The target is the molecular chaperone Tir from Saprospira, possibly a single domain of it. Its binding site combines a largely nonpolar helical surface with neighbouring strands and loops, and is bordered by acidic side chains.

Target sequence: MNSFEKVKNYLLDMGHEISHESVEDNLFVLNNENQGICNLMLDCEGDVLVMEQHIFDIEEKDAAFLKRLLQINRELIHGAFVLDEEGRRVLFRDTLALENLDRNELESSINAMAIALVEHAEEFMDVAAK

Starting minibinder, 80 residues: MRRSKEDEEELKEELEEVKQRLKELAEMTEDENDKQKIQFFIILLQVIAKRGNSAGIEKFIKIIKDFIDKVAKKIEKEKR

Computed backbone of the complex, before any changes:
Amino acid sequence: MNSFEKVKNYLLDMGHEISHESVEDNLFVLNNENQGICNLMLDCEGDVLVMEQHIFDIEEKDAAFLKRLLQINRELIHGAFVLDEEGRRVLFRDTLALENLDRNELESSINAMAIALVEHAEEFMDVAAK
Amino acid sequence: MRRSKEDEEELKEELEEVKQRLKELAEMTEDENDKQKIQFFIILLQVIAKRGNSAGIEKFIKIIKDFIDKVAKKIEKEKR
Repeated sequence: MNSFEKVKNYLLDMGHEISHESVEDNLFVLNNENQGICNLMLDCEGDVLVMEQHIFDIEEKDAAFLKRLLQINRELIHGAFVLDEEGRRVLFRDTLALENLDRNELESSINAMAIALVEHAEEFMDVAAK
Repeated sequence: MRRSKEDEEELKEELEEVKQRLKELAEMTEDENDKQKIQFFIILLQVIAKRGNSAGIEKFIKIIKDFIDKVAKKIEKEKR
């Protein structure tokens, strides 16, 4: 069983709706409003599953807020809030080894994003509203 | 203090009204930064509605309503 089919079966078993899939690109895109999932990318190419979602943009690179992101990341069990290459987009990103990946590990990574968003929603909303 | 069932249903209705208004503004605004903020607020509203308590939800609705007013005024000025 290839990794793409394994991940697809896990996602369907979890009840996720796959809004886009490409066997050629080894890619899934998920949307689930109830869990804060908006265009969550799962890239299964190679030996690693990359999970990534754009959270919000920052116009000004406030050093205090960037420090807060690093502190928040220390508290996360899975994944991290990162910046894109230009430093303008805050992304949630996790990577998982595809070999022996099980359902619980994938589910925990996806849930960690929702949990982190709830826990830090007020702070993120204040930054985004400026 | 525990909220009544009627209060909880009113809060859910307010949440849906705010979410719908955000979607309308996203289609009307020409400011890409506002579009991105709107998308983010919709995401947060859904996550907070499922996992948050009533007091937290009321606070977020107020913040988002203030943002909605700012964007609506910006769109009105752009029409001139």

The binder's second helix lies across the site, from target Ile55 and Phe56, past Met125 and Ala121, to Val118 and the loop around Asn34. Its third helix meets target Glu122 and Met125. All structures and binding outcomes here come from computation rather than measurement.

## Variant 1: positions 39 and 44

Swapping binder glutamine 39 to phenylalanine and leucine 44 to aspartate is predicted to diminish binding relative to the starting design. Both sit in helix 2, where Gln39 only grazes target Cys38 but Leu44 rests against target Leu117, Ala121 and Met125. The variant cannot be placed reliably, so its contacts are unknown. Burying a charge in that nonpolar patch is a plausible cost, though the two swaps are not separated.

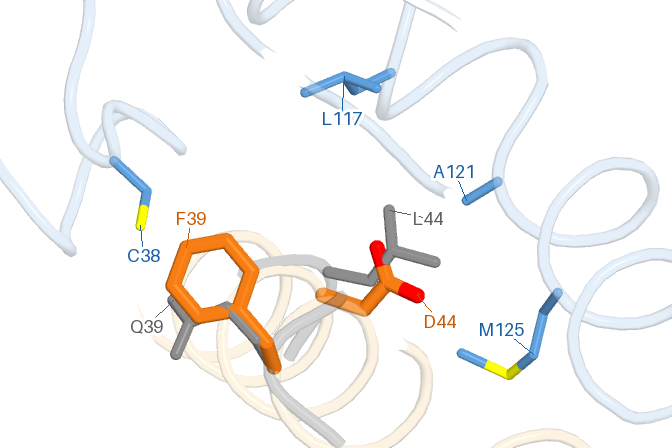
Binder glutamine 39 to phenylalanine and leucine 44 to aspartate, laid onto the earlier pose, with old side chains gray, new ones orange, and target Cys38, Leu117, Ala121 and Met125 blue. Only one of the repeated predictions is pictured each time, with dashes for its possible hydrogen bonds; only those that persist from model to model count as bonds in the text.

## Variant 2: position 44

With binder leucine 44 to phenylalanine alone, the design is expected to be a weaker binder. Again no dependable pose emerges. Phenylalanine keeps the position nonpolar, so the difficulty may be shape: a broad, rigid ring might not fit where leucine meets target Leu117, Ala121 and Met125. The starting design remains the running best.

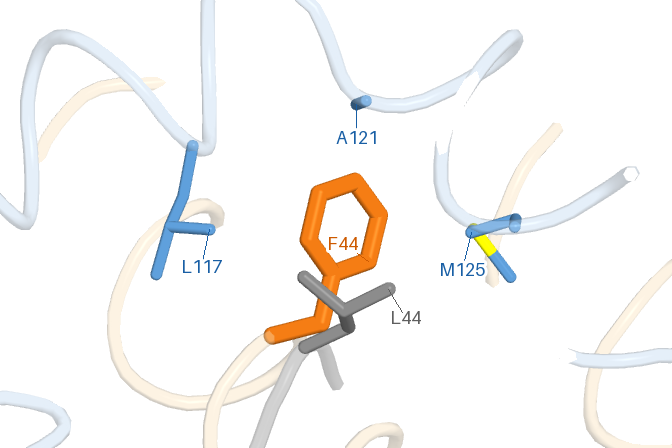
Binder leucine 44 to phenylalanine, with target Leu117, Ala121 and Met125.

## Variant 3: position 39

Binder glutamine 39 to methionine leaves the modelled interface about as good as before, and is not kept. The faint contact with target Cys38 disappears, and methionine finds no lasting partner. Nearby, binder Gln36 gains a hydrogen bond to target His54 while losing its contact with Phe56 and its bond to the Asp57 backbone.

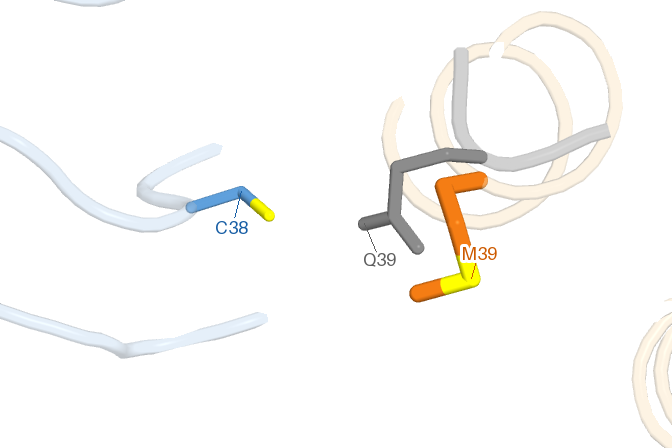
Binder glutamine 39 to methionine, beside target Cys38.

## Variant 4: position 44

Changing binder leucine 44 to methionine is predicted to stabilize the complex, and this becomes the running best. Methionine touches the same target residues, Leu117, Ala121 and Met125, and binder Phe40 now also reaches target Met125. An unbranched, flexible side chain probably conforms to this patch better than branched leucine or rigid phenylalanine, while avoiding aspartate's charge.

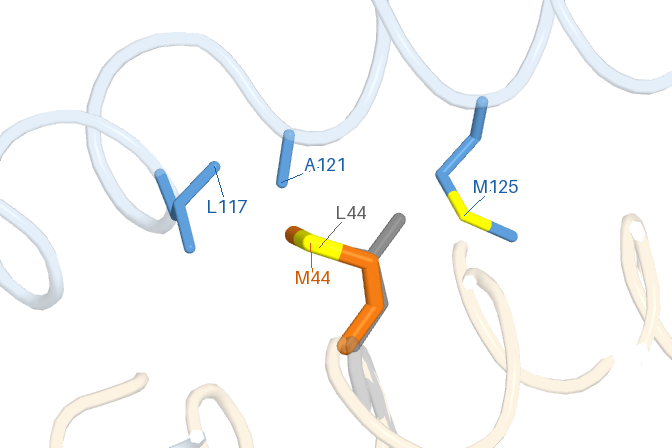
Binder leucine 44 to methionine, with target Leu117, Ala121 and Met125.

## Variant 5: position 33

Swapping binder asparagine 33 to lysine makes little difference to predicted binding. In the running best, this residue early in helix 2 has no consistent partner, whereas lysine lies against target Glu59 and forms a salt bridge. At the edge of an interface, such a pair may barely repay the cost of shedding water and immobilizing a long side chain. Asparagine stays.

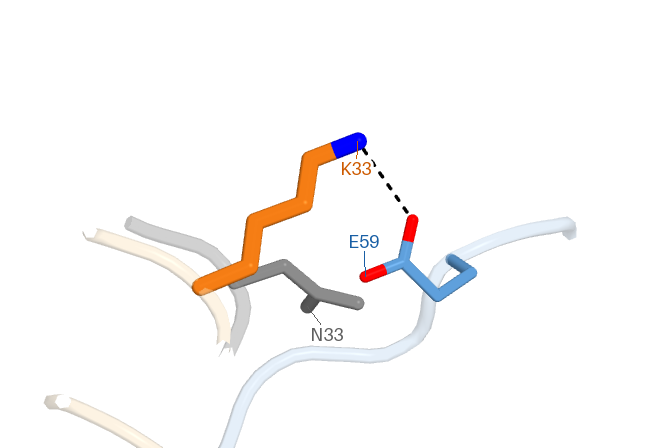
Binder asparagine 33 to lysine, with target Glu59.

## Variant 6: position 47

With binder valine 47 to leucine, the modelled interface improves, and the swap joins Met44 in the running best. From helix 2, valine reaches only target Ala114 and Val118. Leucine keeps both and adds target Gln35, Gly36 and Leu117, while binder Ile43 picks up target Glu33. The extra carbon appears to fill space between the target's helix and the adjacent loop and strand.

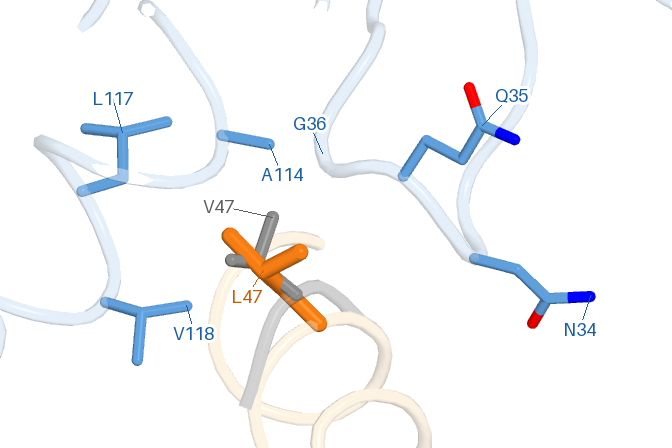
Binder valine 47 to leucine, among target Asn34, Gln35, Gly36, Ala114, Leu117 and Val118.

## Variant 7: position 46

Binder glutamine 46 to lysine is predicted neither to stabilize nor to destabilize the complex. Glutamine already leans on target Glu33 from helix 2, and lysine adds a salt bridge to that contact. Elsewhere, binder Ile63 gains target Asp126. Competition from water may again limit the value of a charge pair, and the swap is dropped.

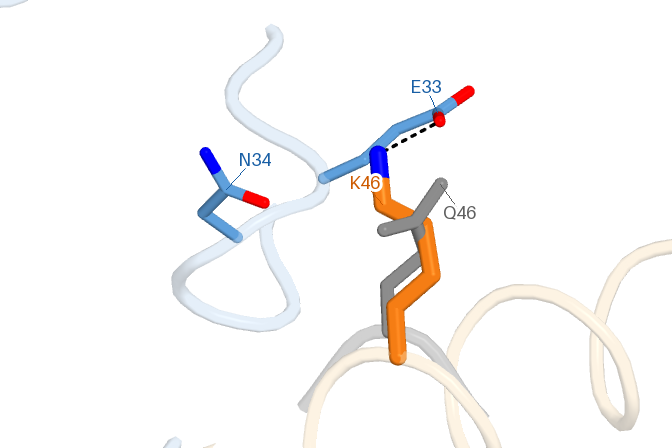
Binder glutamine 46 to lysine, near target Glu33 and Asn34.

## Variant 8: position 16

After binder glutamate 16 to leucine, the design is expected to bind about as well as the running best. The position is in helix 1, and neither side chain holds a contact with the target. A salt bridge appears between binder Lys19 and target Glu33 without evident benefit, and glutamate is retained.

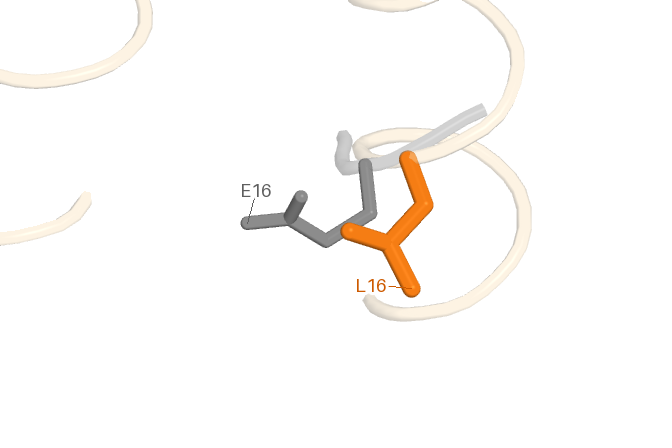
Binder glutamate 16 to leucine, with no target residue close enough to draw.

## Variant 9: positions 40 and 42

Together, binder phenylalanine 40 to aspartate and isoleucine 42 to methionine are predicted to destabilize the complex severely. The Phe40 ring spans target Ile55 and Phe56 on a strand and Phe124, Met125 and Ala128 on a helix. Aspartate keeps only Phe56 of these and adds a hydrogen bond to target His54. Binder Gln36 also loses its bond to the target Ile55 backbone, and binder Phe41 loses target Ala128.

Binder position 42 gives up just a glancing contact with target Glu33. Replacing the ring with a small charged group is therefore the likelier cause, although neither swap is tested alone. Both are discarded.

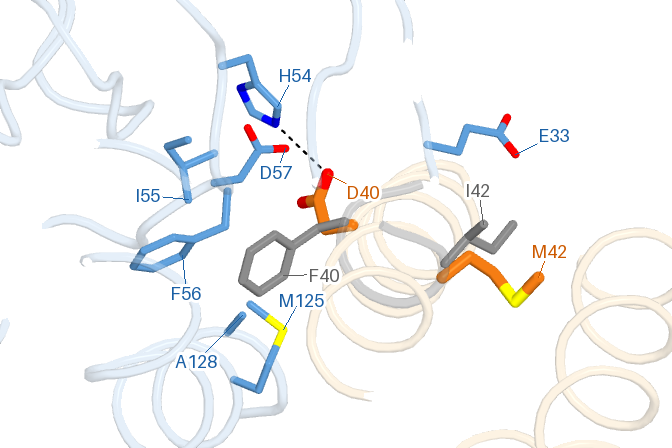
Binder phenylalanine 40 to aspartate and isoleucine 42 to methionine, with target Glu33, His54, Ile55, Phe56, Asp57, Met125 and Ala128.

## Variant 10: positions 41 and 63

With binder phenylalanine 41 to glutamine and isoleucine 63 to valine, the modelled interface deteriorates sharply. Phe41 in helix 2 covers target Met125, Ala128 and Ala129, while glutamine merely brushes Met125 and Ala129. In helix 3, Ile63 presses on target Met125, but the shorter valine only skims it and Asp126. Both swaps thin the nonpolar cover over the same methionine, which may explain the loss, though their shares are unknown. Neither is kept.

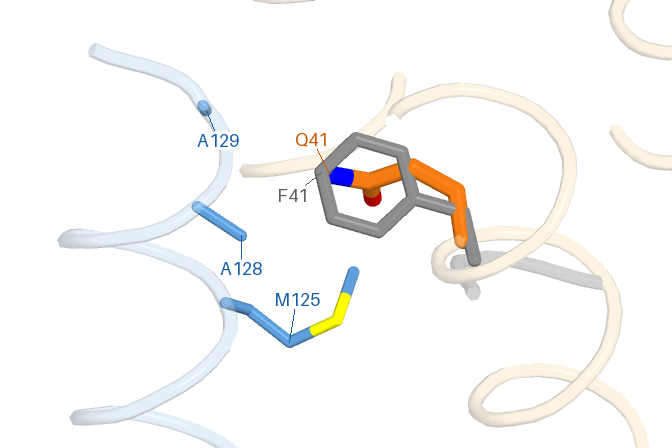
Binder phenylalanine 41 to glutamine, with target Met125, Ala128 and Ala129.

## Variant 11: positions 37 and 50

Swapping binder lysine 37 to asparagine and lysine 50 to asparagine is predicted to boost binding greatly, and both enter the running best. Lys37 touches target Ala128 and bonds to the Lys130 backbone. Asn37 instead sits against target Asp57 and hydrogen-bonds to the backbones of both Asp57 and Ala128, linking strand and helix. Toward the other end of binder helix 2, Asn50 turns a simple contact with target Asn34 into a bond to its backbone.

Binder Asn33 also gains target Asp57, binder Gln36 bonds to the target His54 backbone, and binder Phe67 reaches target Ala129. Short amides may anchor the helix with less loss of flexibility than lysines, but the credit belongs to the pair.

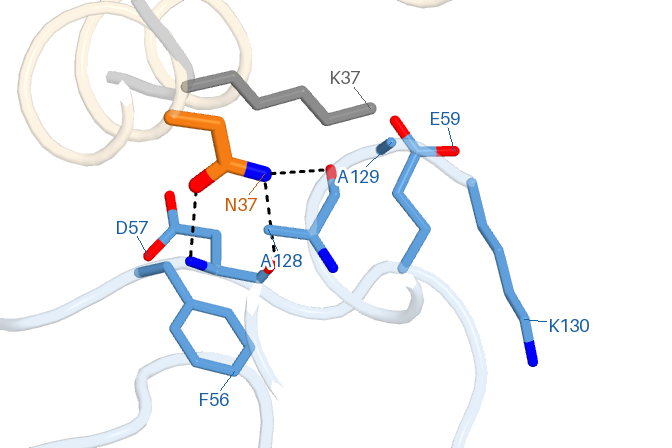
Binder lysine 37 to asparagine, with target Phe56, Asp57, Glu59, Ala128, Ala129 and Lys130.

## Variant 12: positions 56 and 74

Binder glycine 56 to lysine and lysine 74 to glutamine, both in helix 3, leave predicted binding essentially level. Lys56 just reaches target Val118, where glycine has no regular contact, and binder position 74 engages nothing steadily in either form. The running best is unchanged.

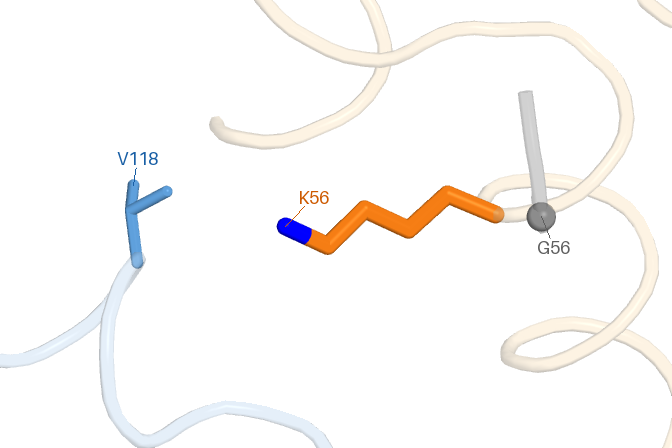
Binder glycine 56 to lysine, near target Val118.

## Variant 13: position 60

Changing binder phenylalanine 60 to glycine has little effect on the predicted stability of the complex. The ring extends from helix 3 onto target Ala121, Glu122 and Met125, whereas glycine retains only a trace of contact with Met125. Binder Ile63 gains target Asp126. The contacts do not explain why so large a loss is tolerated, and the swap is not adopted here.

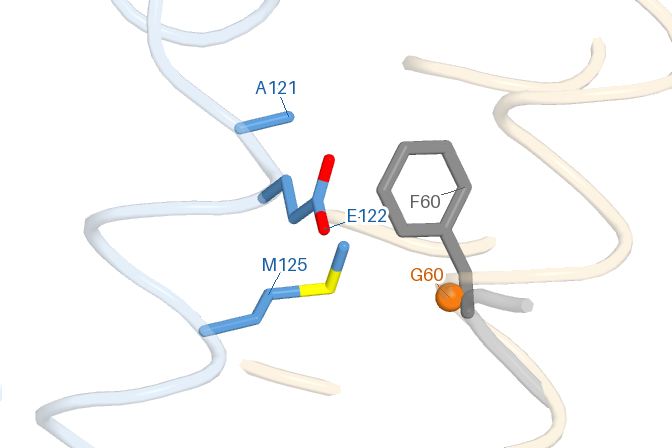
Binder phenylalanine 60 to glycine, with target Ala121, Glu122 and Met125.

## Variant 14: positions 48 and 60

The design combining binder isoleucine 48 to leucine with phenylalanine 60 to glycine is expected to be a stronger binder, and becomes the running best. Ile48 in helix 2 hardly reaches target Ala121 and Met125, while leucine settles against Ala121. Gly60 again gives up the ring's contacts, and binder Ile63 again gains target Asp126. Binder Lys59 and Ile64 stop resting on target Glu122 and Met125, respectively.

Since the glycine alone is neutral, the comparison points to Leu48, whose different branching may suit the small alanine. Whether it needs the room vacated by the ring is untested.

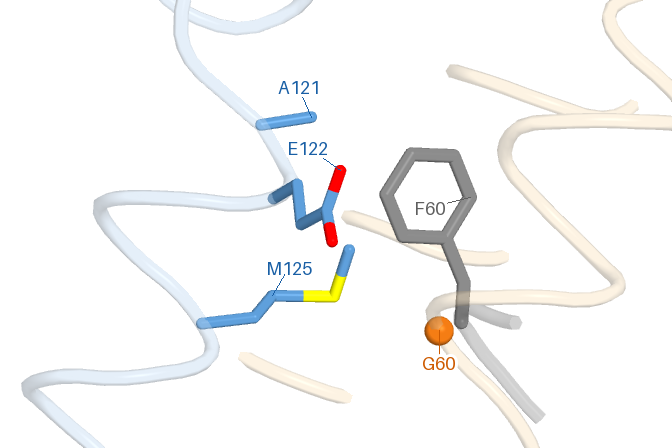
Binder phenylalanine 60 to glycine, one of this variant's two swaps, with target Ala121, Glu122 and Met125.

## Variant 15: position 56

With binder glycine 56 to lysine on its own, the modelled interface neither improves nor deteriorates appreciably. Glycine lightly touches target Met125, while lysine lies along target Val118 and bonds to its backbone. Binder Leu48 also gains Val118, but binder Arg51 leaves it to hydrogen-bond with target Gln35 and Asn111. These exchanges may offset one another, and glycine stays.

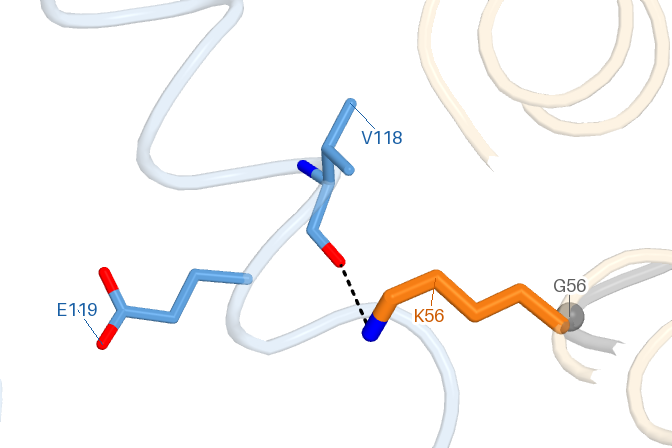
Binder glycine 56 to lysine, with target Val118 and Glu119.

## Variant 16: positions 24 and 31

Binder glutamate 24 to arginine and aspartate 31 to glutamate are predicted to leave binding much as it is. The first lies in helix 1 and the second in a loop, and neither has a persistent target contact before or after. They are not carried forward.

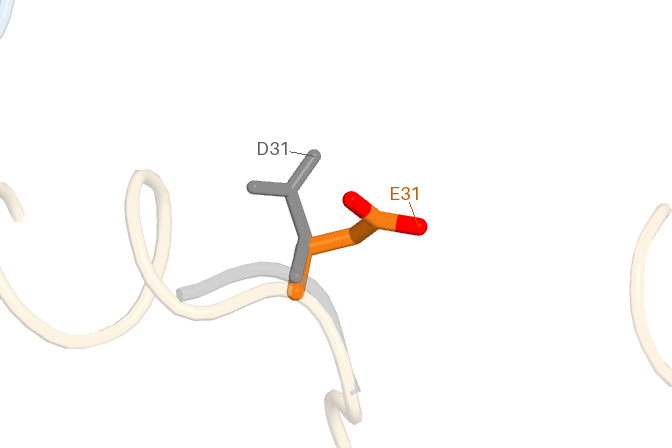
Binder aspartate 31 to glutamate, with no target residue near enough to show.

## Variant 17: position 53

Swapping binder asparagine 53 to isoleucine gives a design of about the same expected binding strength. This loop position goes from grazing target Val118 to resting on it, but binder Arg51 loses its own contact there. One partner seems simply to replace another, and the running best stands.

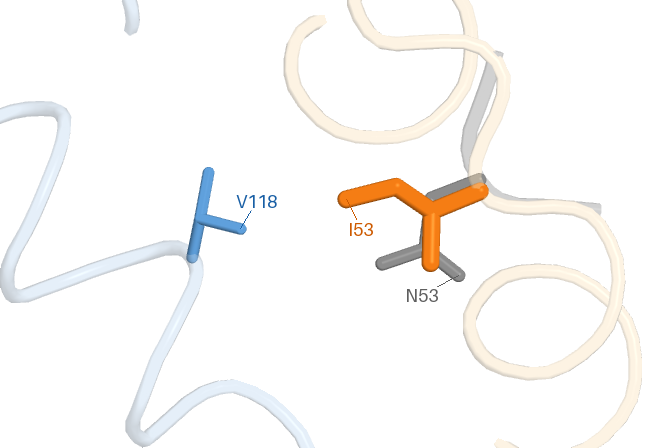
Binder asparagine 53 to isoleucine, beside target Val118.

## The final design

Variant 14 is the overall best. Its interface is modelled with confidence, and it is expected to be a far stronger binder than the start. It carries lysine 37 to asparagine, leucine 44 to methionine, valine 47 to leucine, isoleucine 48 to leucine, lysine 50 to asparagine and phenylalanine 60 to glycine.

Final sequence: MRRSKEDEEELKEELEEVKQRLKELAEMTEDENDKQNIQFFIIMLQLLANRGNSAGIEKGIKIIKDFIDKVAKKIEKEKR

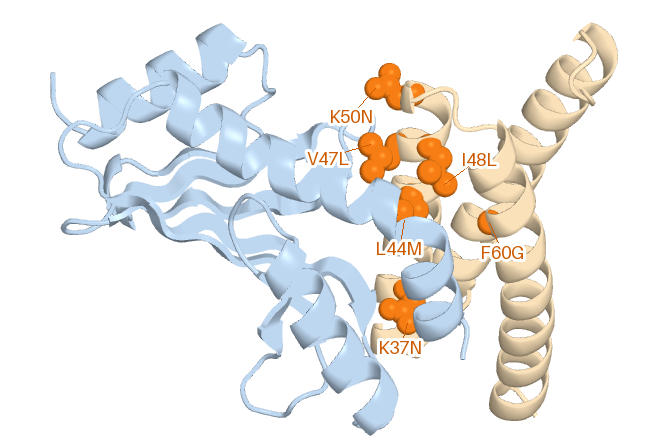
The whole final complex, with the target pale blue, the binder pale orange and the side chains that differ from the start as orange spheres.

## What this target wants

The predictions favor a nonpolar face on binder helix 2, closely fitted to the target surface from Leu117 to Ala129. On the binder, that means flexible methionine at 44, leucine at 47 reaching toward target Gln35 and Gly36, and leucine at 48, at least alongside glycine at 60. They also favor retaining binder Phe40, Phe41 and Ile63 around target Met125, although that evidence comes from paired swaps. Flanking this core, asparagines at binder positions 37 and 50, which bond to the target's backbone, are favored as a pair.

The predictions argue against a rigid ring at binder position 44 and, less directly, against aspartate at 40 or 44 and smaller or more polar side chains around target Met125. Extra salt bridges to target Glu33 or Glu59, further contacts with target Val118 from binder positions 53 or 56, and swaps away from the interface bring no clear predicted gain.